# Reshaping a nanobody against a glycosyltransferase

The target is a glycosyltransferase from Hyphomicrobiales, possibly one domain of it: MTPLAFVDGQPVNVATQDDAIRHCMRHLSEGKGFTLFTLNLDHLVQLRESRAFQAAYANATFVTADGAPVARLARRFDESIIRTTGADLVDPLCAVAAWTQTPIYLFGADEQTLTRVAERLSRDHPSLVIAGMEAPPRGFDPFGPEADAAAERIARSGAKLCFVALGAPKQELFADRMFRRYPTVGWLGVGAALDFMAGGRMRAPRLFRDIGLEWCWRLAQEPRRLGARYARCAALLARLSFGPPSRMRHVELSQ

The starting binder is a 121-residue nanobody: DVQLQESGGGSVQAGGSLTLSCTASGLSSNNNYMGWYRQAPGKERELIATIIRSSLPMYKDSVQGRFIITRDNTGDNTKSTVTLQMNRLKPEDTAVYYCNTYDFSVGRHTWGQGTRVTVSS

The two are predicted to dock like this:
Amino acid sequence: MTPLAFVDGQPVNVATQDDAIRHCMRHLSEGKGFTLFTLNLDHLVQLRESRAFQAAYANATFVTADGAPVARLARRFDESIIRTTGADLVDPLCAVAAWTQTPIYLFGADEQTLTRVAERLSRDHPSLVIAGMEAPPRGFDPFGPEADAAAERIARSGAKLCFVALGAPKQELFADRMFRRYPTVGWLGVGAALDFMAGGRMRAPRLFRDIGLEWCWRLAQEPRRLGARYARCAALLARLSFGPPSRMRHVELSQ
Amino acid sequence: DVQLQESGGGSVQAGGSLTLSCTASGLSSNNNYMGWYRQAPGKERELIATIIRSSLPMYKDSVQGRFIITRDNTGDNTKSTVTLQMNRLKPEDTAVYYCNTYDFSVGRHTWGQGTRVTVSS
Repeated sequence: MTPLAFVDGQPVNVATQDDAIRHCMRHLSEGKGFTLFTLNLDHLVQLRESRAFQAAYANATFVTADGAPVARLARRFDESIIRTTGADLVDPLCAVAAWTQTPIYLFGADEQTLTRVAERLSRDHPSLVIAGMEAPPRGFDPFGPEADAAAERIARSGAKLCFVALGAPKQELFADRMFRRYPTVGWLGVGAALDFMAGGRMRAPRLFRDIGLEWCWRLAQEPRRLGARYARCAALLARLSFGPPSRMRHVELSQ
Repeated sequence: DVQLQESGGGSVQAGGSLTLSCTASGLSSNNNYMGWYRQAPGKERELIATIIRSSLPMYKDSVQGRFIITRDNTGDNTKSTVTLQMNRLKPEDTAVYYCNTYDFSVGRHTWGQGTRVTVSS
């Protein structure tokens, strides 16, 4: 798809939640899969540090602006861009998948989270087909033979839409690799979306999300885990906020 | 709390048209869907049409091509009106029609009181 914006050289090509849902379901109706990633500040840091992550994003079918800072930077190019996160996409996509009889798969998180999410989705969308769910062990290697076996289970289940909740970078690397093997399946990197849906992590109150302070809420929830990573994100945001927009990707800039 | 106000039901002969309207107030955002269920005598309530957020209509096969769902939101997204234009009505469409909204943020359904539609042969 044609890019709408560039954030630190990374294309964003889907403007809104409605557009993301429409594009995903159009692809599936045509017998095509995809990868969908929601670009946030942490991903921008990782794009500067990892060629494998760069490759996954370069191959991505759909990229949304995740979080208020990324959305704000993207709007420098296209004002129609609105923040669209993985947490925003799971339930609406499942509502549509129920109507279209599109079987889904939940991959990642932990068993308790998956059970709670499956119960909520089945209760709220009775015609939804959940073809399977699987929580991989800690240390799951998205390049290893266990990843190959997991993707084969996903494909054999008949699922056409897979929510990958492994966290970055694992989910993007897994989704990119498995899309090449199973190009008729849609692979979405959704991060902590399943945990939020299950009630295991508190998502920022609606007011905080509406004014762009969800990152503060997340930091308050897990200060030790997010502190060092937050510092790198803040530095990058400052650099991008005060510099001119760039269309060049990181690989091109490293020349 | 979300409140739903329905209008527009009544009786018509087969082949006729009716328009149902539903106004939702007290919405916290546009992160929802609104739609219509119906319940014929002696049958379970069935979902027949939705419109997700502002622009993604979905229809049950039995009404596809005959019913048109549209949605108009206020600028502040606290109020929304959904309209179901029902064309080429059949006696099988006789039911109580319920407006419904589902809030993706909290995972909660809200239901209208129901509007009776009768289609005579």

Residues are numbered sequentially along each chain, with no antibody numbering scheme. All structures and binding changes here are computed predictions, and none has been observed experimentally.

The site is mostly helical. The target offers a nonpolar patch (Ile21, Pro92, Ala95, Val96, Trp99) amid acidic residues (Asp18, Asp88, Asp91, Asp124) and arginines (Arg22, Arg120, Arg123, Arg203, Arg206, Arg209). The nanobody engages it with all three CDR loops and framework Leu47. Each variant is compared with the reference, meaning the best design so far, initially the starting nanobody.

## 1. S105D in CDR3

With S105D, the reference is predicted to be outperformed as a binder. The nanobody's Ser105 only grazes the target's Arg206, whereas aspartate forms a salt bridge with the target's Arg209. A negative charge plausibly suits this arginine-rich edge of the site, though CDR2 contacts also shift. The variant becomes the reference.

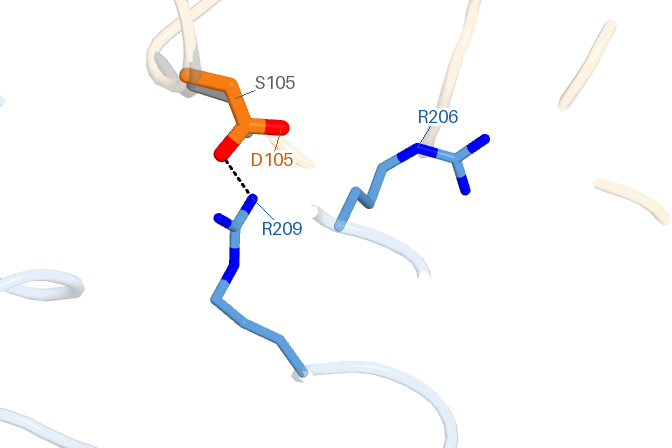
S105D beside the target's Arg206 and Arg209, with the old side chain gray, the new one orange and target residues blue. Only one of the repeated predictions is pictured each time, with dashes for its possible hydrogen bonds; the description keeps to bonds found in a majority of the models.

## 2. G107S in CDR3

G107S makes binding drop sharply, according to the model. The nanobody's Gly107 lies lightly against the target's Arg120, Arg123 and Asp124. Serine packs against Arg120 and hydrogen-bonds to it, but the backbone of the binder's Phe104 loses its own bond to that arginine. The loop may need glycine's small size or flexibility, and the reference keeps it.

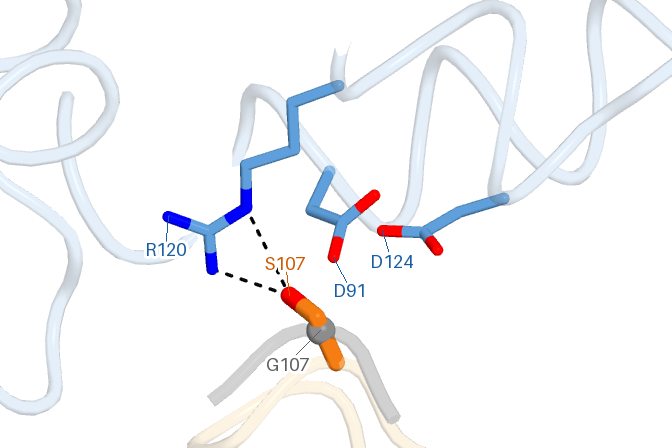
G107S with the target's Asp91, Arg120 and Asp124.

## 3. R53L in CDR2

Introducing R53L is expected to raise binding. The nanobody's Arg53 forms a salt bridge with the target's Asp18; leucine gives this up and packs against both Gln17 and Asp18. Exposed salt bridges often contribute little because water competes for the charges, so compact packing may be worth more here. The binder's Asn31 also gains a hydrogen bond to the target's Gln17. R53L joins S105D in the reference.

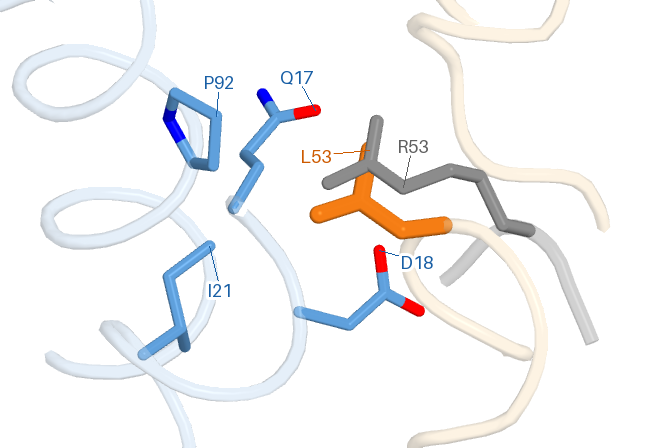
R53L with the target's Gln17, Asp18, Ile21 and Pro92.

## 4. Y102H in CDR3

The predictions place Y102H below the reference. The nanobody's Tyr102 hydrogen-bonds to the target's Asp91 and Asp124 and rests against both, as well as His125. Histidine retains only the bond to Asp91 and the packing on Asp124. It seems too short to span this polar cluster, so tyrosine stays.

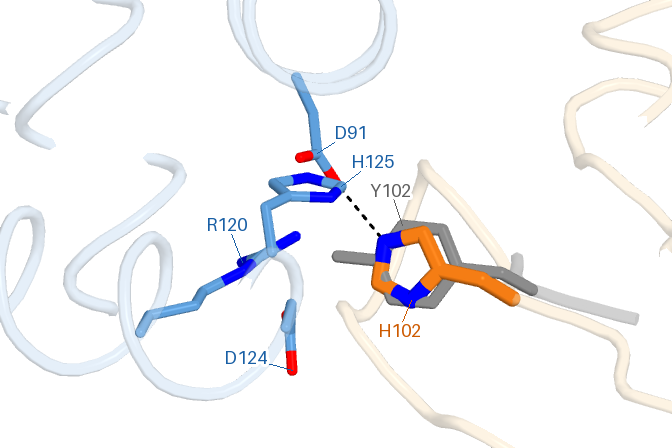
Y102H with the target's Asp91, Arg120, Asp124 and His125.

## 5. G107S in CDR3

If G107S is made in the current reference, which carries Leu53, the reference is expected to remain the better binder. Serine again presses on the target's Arg120, now without a hydrogen bond, and the binder's Phe104 again loses its backbone bond to that residue. The repeat suggests a local problem that the CDR2 change does not relieve. Glycine is retained.

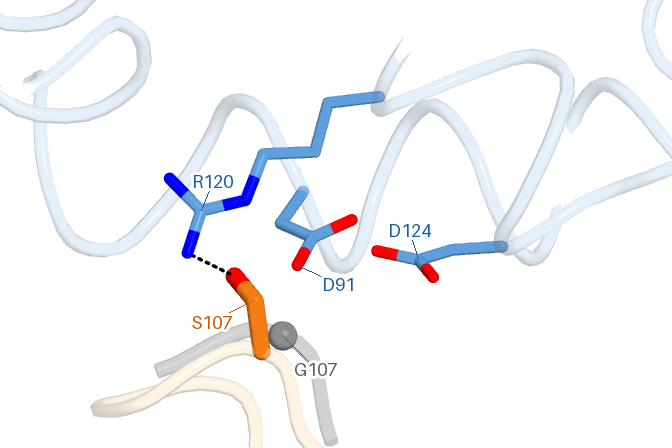
G107S near the target's Asp91, Arg120 and Asp124.

## 6. D105L in CDR3

Under D105L, modelled binding falls. In this reference, the nanobody's Asp105 forms salt bridges with the target's Arg206 and Arg209. Leucine can form neither and makes a backbone hydrogen bond to the target's Arg120 instead. Although the binder's Tyr33 gains contacts with the target's Asp91 and Pro92, they apparently cannot replace the charge pairing. Asp105 stays.

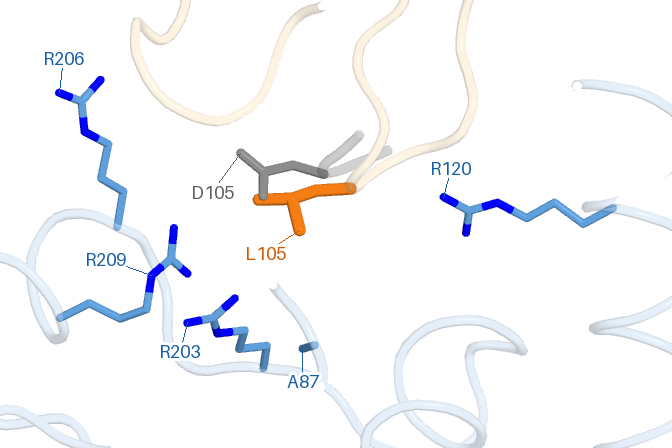
D105L with the target's Ala87, Arg120, Arg203, Arg206 and Arg209.

## 7. M58F in CDR2

Introducing M58F leaves predicted binding about the same. The nanobody's Met58 lies against the target's Val96 and Trp99, and phenylalanine covers the same pair. Both side chains are nonpolar, and the aromatic ring seems to add little. The reference keeps methionine.

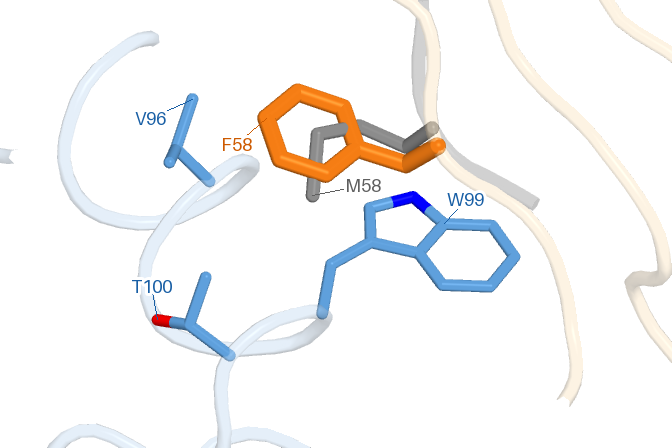
M58F with the target's Val96, Trp99 and Thr100.

## 8. Y33W in CDR1

In the computed ranking, Y33W lands far below the reference. The nanobody's Tyr33 sits against the target's Ala95, while tryptophan meets Arg22 on another helix. The binder's His109 also loses its hydrogen bond to the backbone of the target's Asp124. The larger ring probably does not fit and forces the nanobody into a different pose. Tyrosine remains.

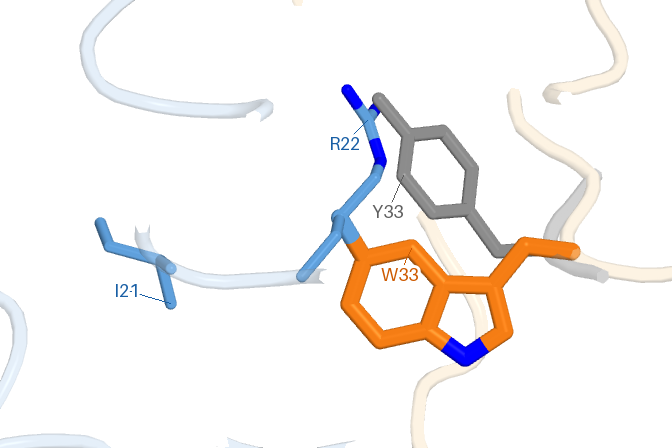
Y33W with the target's Ile21 and Arg22, the old binder superimposed on the new pose.

## 9. M58L in CDR2

With M58L, the reference is predicted to be roughly matched. Leucine preserves the nanobody's packing against the target's Val96 and Trp99, although the binder's Ile52 and Ser54 lose contacts nearby. Together with the phenylalanine variant, this suggests that position 58 accepts several nonpolar shapes. Met58 stays.

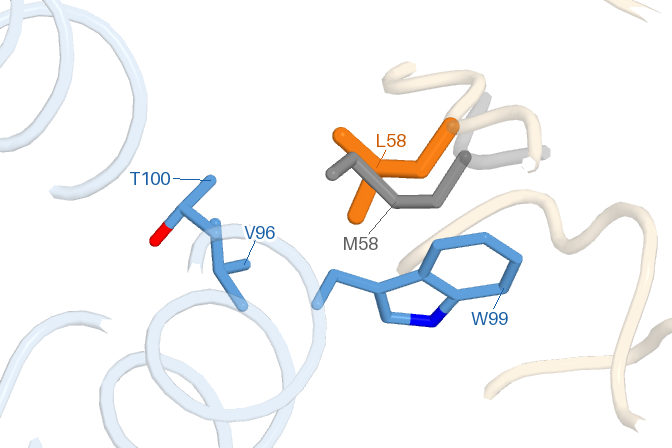
M58L with the target's Val96, Trp99 and Thr100.

## 10. G107R in CDR3

G107R sends modelled binding steeply down. Where the nanobody's glycine just brushes the target's Arg120 and Asp124, arginine reaches out to the target's Met197, and contacts are lost in both CDR1 and CDR2. Since a small side chain and a long one both fare poorly, glycine's compactness or backbone freedom is the likely requirement. The reference is unchanged.

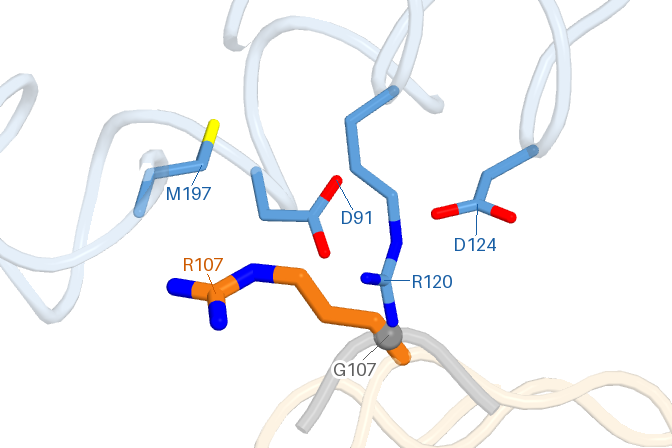
G107R with the target's Asp91, Arg120, Asp124 and Met197.

## 11. N31R in CDR1

Introducing N31R should increase binding, by the model's estimate. The nanobody's Asn31 hydrogen-bonds to the target's Gln17. Arginine keeps that bond and extends to the target's Asp88, packing against it and bonding to its backbone. In CDR2, Leu53 gains contact with the target's Pro92, and Ser55 bonds to the target's Asp18. These gains appear to outweigh the nearby positive charge of the target's Arg203. N31R is carried forward with R53L and S105D.

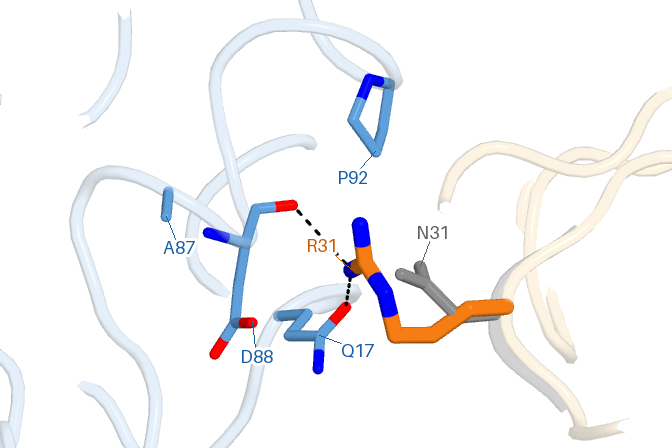
N31R with the target's Gln17, Ala87, Asp88 and Pro92.

## 12. Y102H in CDR3

Tested in the Arg31 background, Y102H is predicted to rank well below the reference. Histidine now makes neither of tyrosine's hydrogen bonds to the target's Asp91 and Asp124, and only packs against Asp124. The binder's Thr50, Ser54 and His109 lose hydrogen bonds too. Tyr102 therefore looks like an anchor for the wider interface, and it is kept.

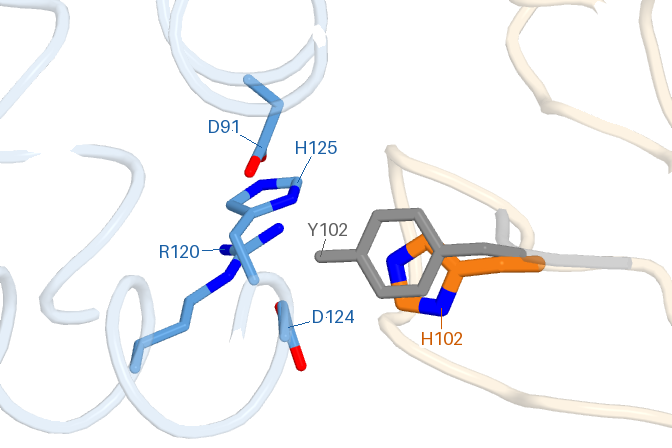
Y102H near the target's Asp91, Arg120, Asp124 and His125.

## 13. T50I in CDR2

If T50I is made, the reference is expected to bind better than the variant. The nanobody's Thr50 both packs against the target's Trp99 and hydrogen-bonds to it. Isoleucine keeps the packing but has no hydroxyl. Tryptophan's largely nonpolar ring carries an NH group, which probably benefits from a polar partner. Threonine stays.

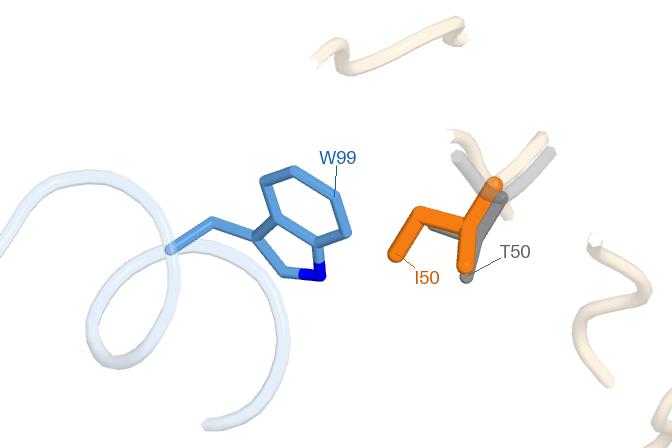
T50I with the target's Trp99.

## 14. H109D in CDR3

With H109D, predicted binding drops greatly. The nanobody's His109 hydrogen-bonds to the backbone of the target's Asp124. The variant cannot be placed on the target with confidence, so its contacts are unknown. Repulsion between the two aspartates is a plausible but unconfirmed cause. The reference retains histidine.

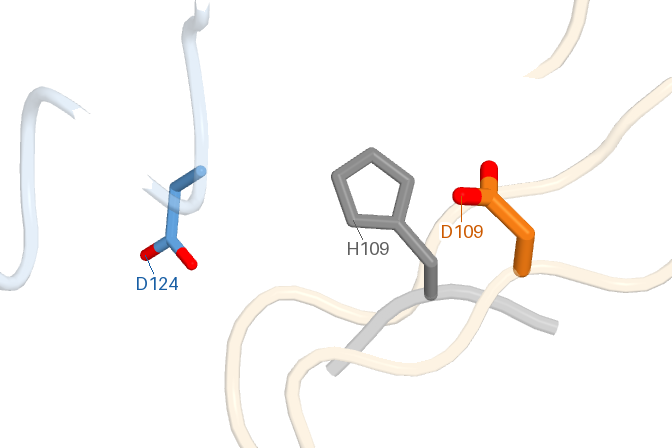
H109D with the target's Asp124.

## 15. S54N in CDR2

Introducing S54N leaves modelled binding essentially intact. The nanobody's Ser54 hydrogen-bonds to the target's Asp18 through both backbone and side chain, while asparagine keeps only the backbone bond. The side-chain bond thus appears dispensable. With no gain, the reference keeps serine.

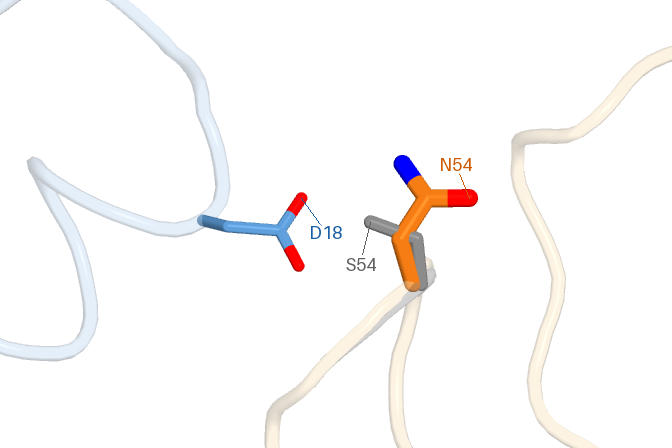
S54N with the target's Asp18.

## 16. L53I in CDR2

The model puts L53I below the reference. The nanobody's Leu53 packs against the target's Gln17, Asp18 and Pro92. Isoleucine shifts to Asp18, Ile21 and Arg22, and the binder's Ser55 loses its hydrogen bonds to Asp18. The two side chains are isomers, so branching closer to the backbone is the likely problem. Leucine stays.

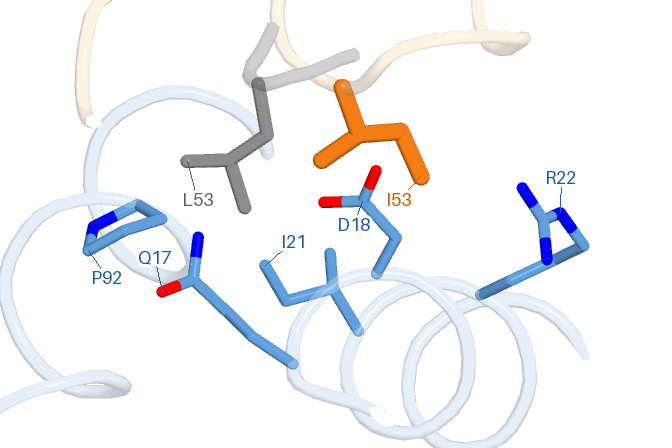
L53I with the target's Gln17, Asp18, Ile21, Arg22 and Pro92.

## 17. L53M in CDR2

With L53M, the reference is predicted to remain the stronger binder. Methionine still touches the target's Gln17 and Asp18 but misses Pro92, and the binder's Leu56 loses its packing against the target's Ile21 and Arg22. Nonpolar character alone seems insufficient: leucine's particular shape appears to seat the loop. The mutation is not kept.

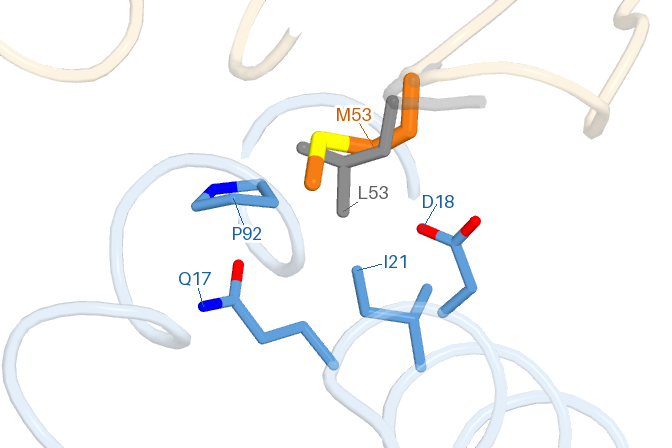
L53M with the target's Gln17, Asp18, Ile21 and Pro92.

## The resulting design

The best design carries N31R, R53L and S105D. It is predicted to bind far better than the starting nanobody, with a confidently modelled interface.

Its sequence is: DVQLQESGGGSVQAGGSLTLSCTASGLSSNRNYMGWYRQAPGKERELIATIILSSLPMYKDSVQGRFIITRDNTGDNTKSTVTLQMNRLKPEDTAVYYCNTYDFDVGRHTWGQGTRVTVSS

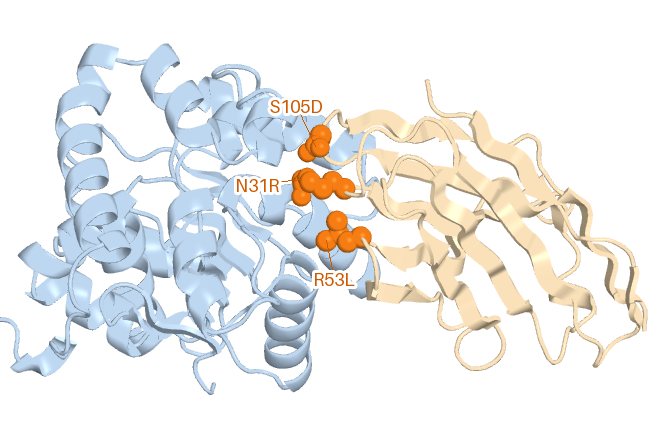
The final complex, with the target pale blue, the binder pale orange and the side chains that differ from the start as orange spheres.

## What this target wants from a binder

The predictions favor a nonpolar center with well-placed polar groups around it. The binder's Tyr33, Leu47, Ile52, Met58 and Phe104 cover the target's Pro92, Ala95, Val96 and Trp99. Position 58 accepts methionine, leucine or phenylalanine, while position 50 does better with threonine, whose hydroxyl bonds to Trp99, than with isoleucine.

Around the target's Gln17 and Asp18, the predictions favor leucine at binder position 53, with serine or asparagine at 54. A long arginine at 31 reaches from the target's Gln17 to Asp88. In CDR3, they favor Tyr102 bridging the target's Asp91 and Asp124, His109 bonding to the Asp124 backbone, an acidic residue at 105 facing the target's Arg206 and Arg209, and glycine at 107.

The same predictions argue against adding a side chain at binder position 107, enlarging Tyr33, shortening Tyr102, making position 109 acidic, removing the charge at 105, or treating other nonpolar residues as equivalents of Leu53.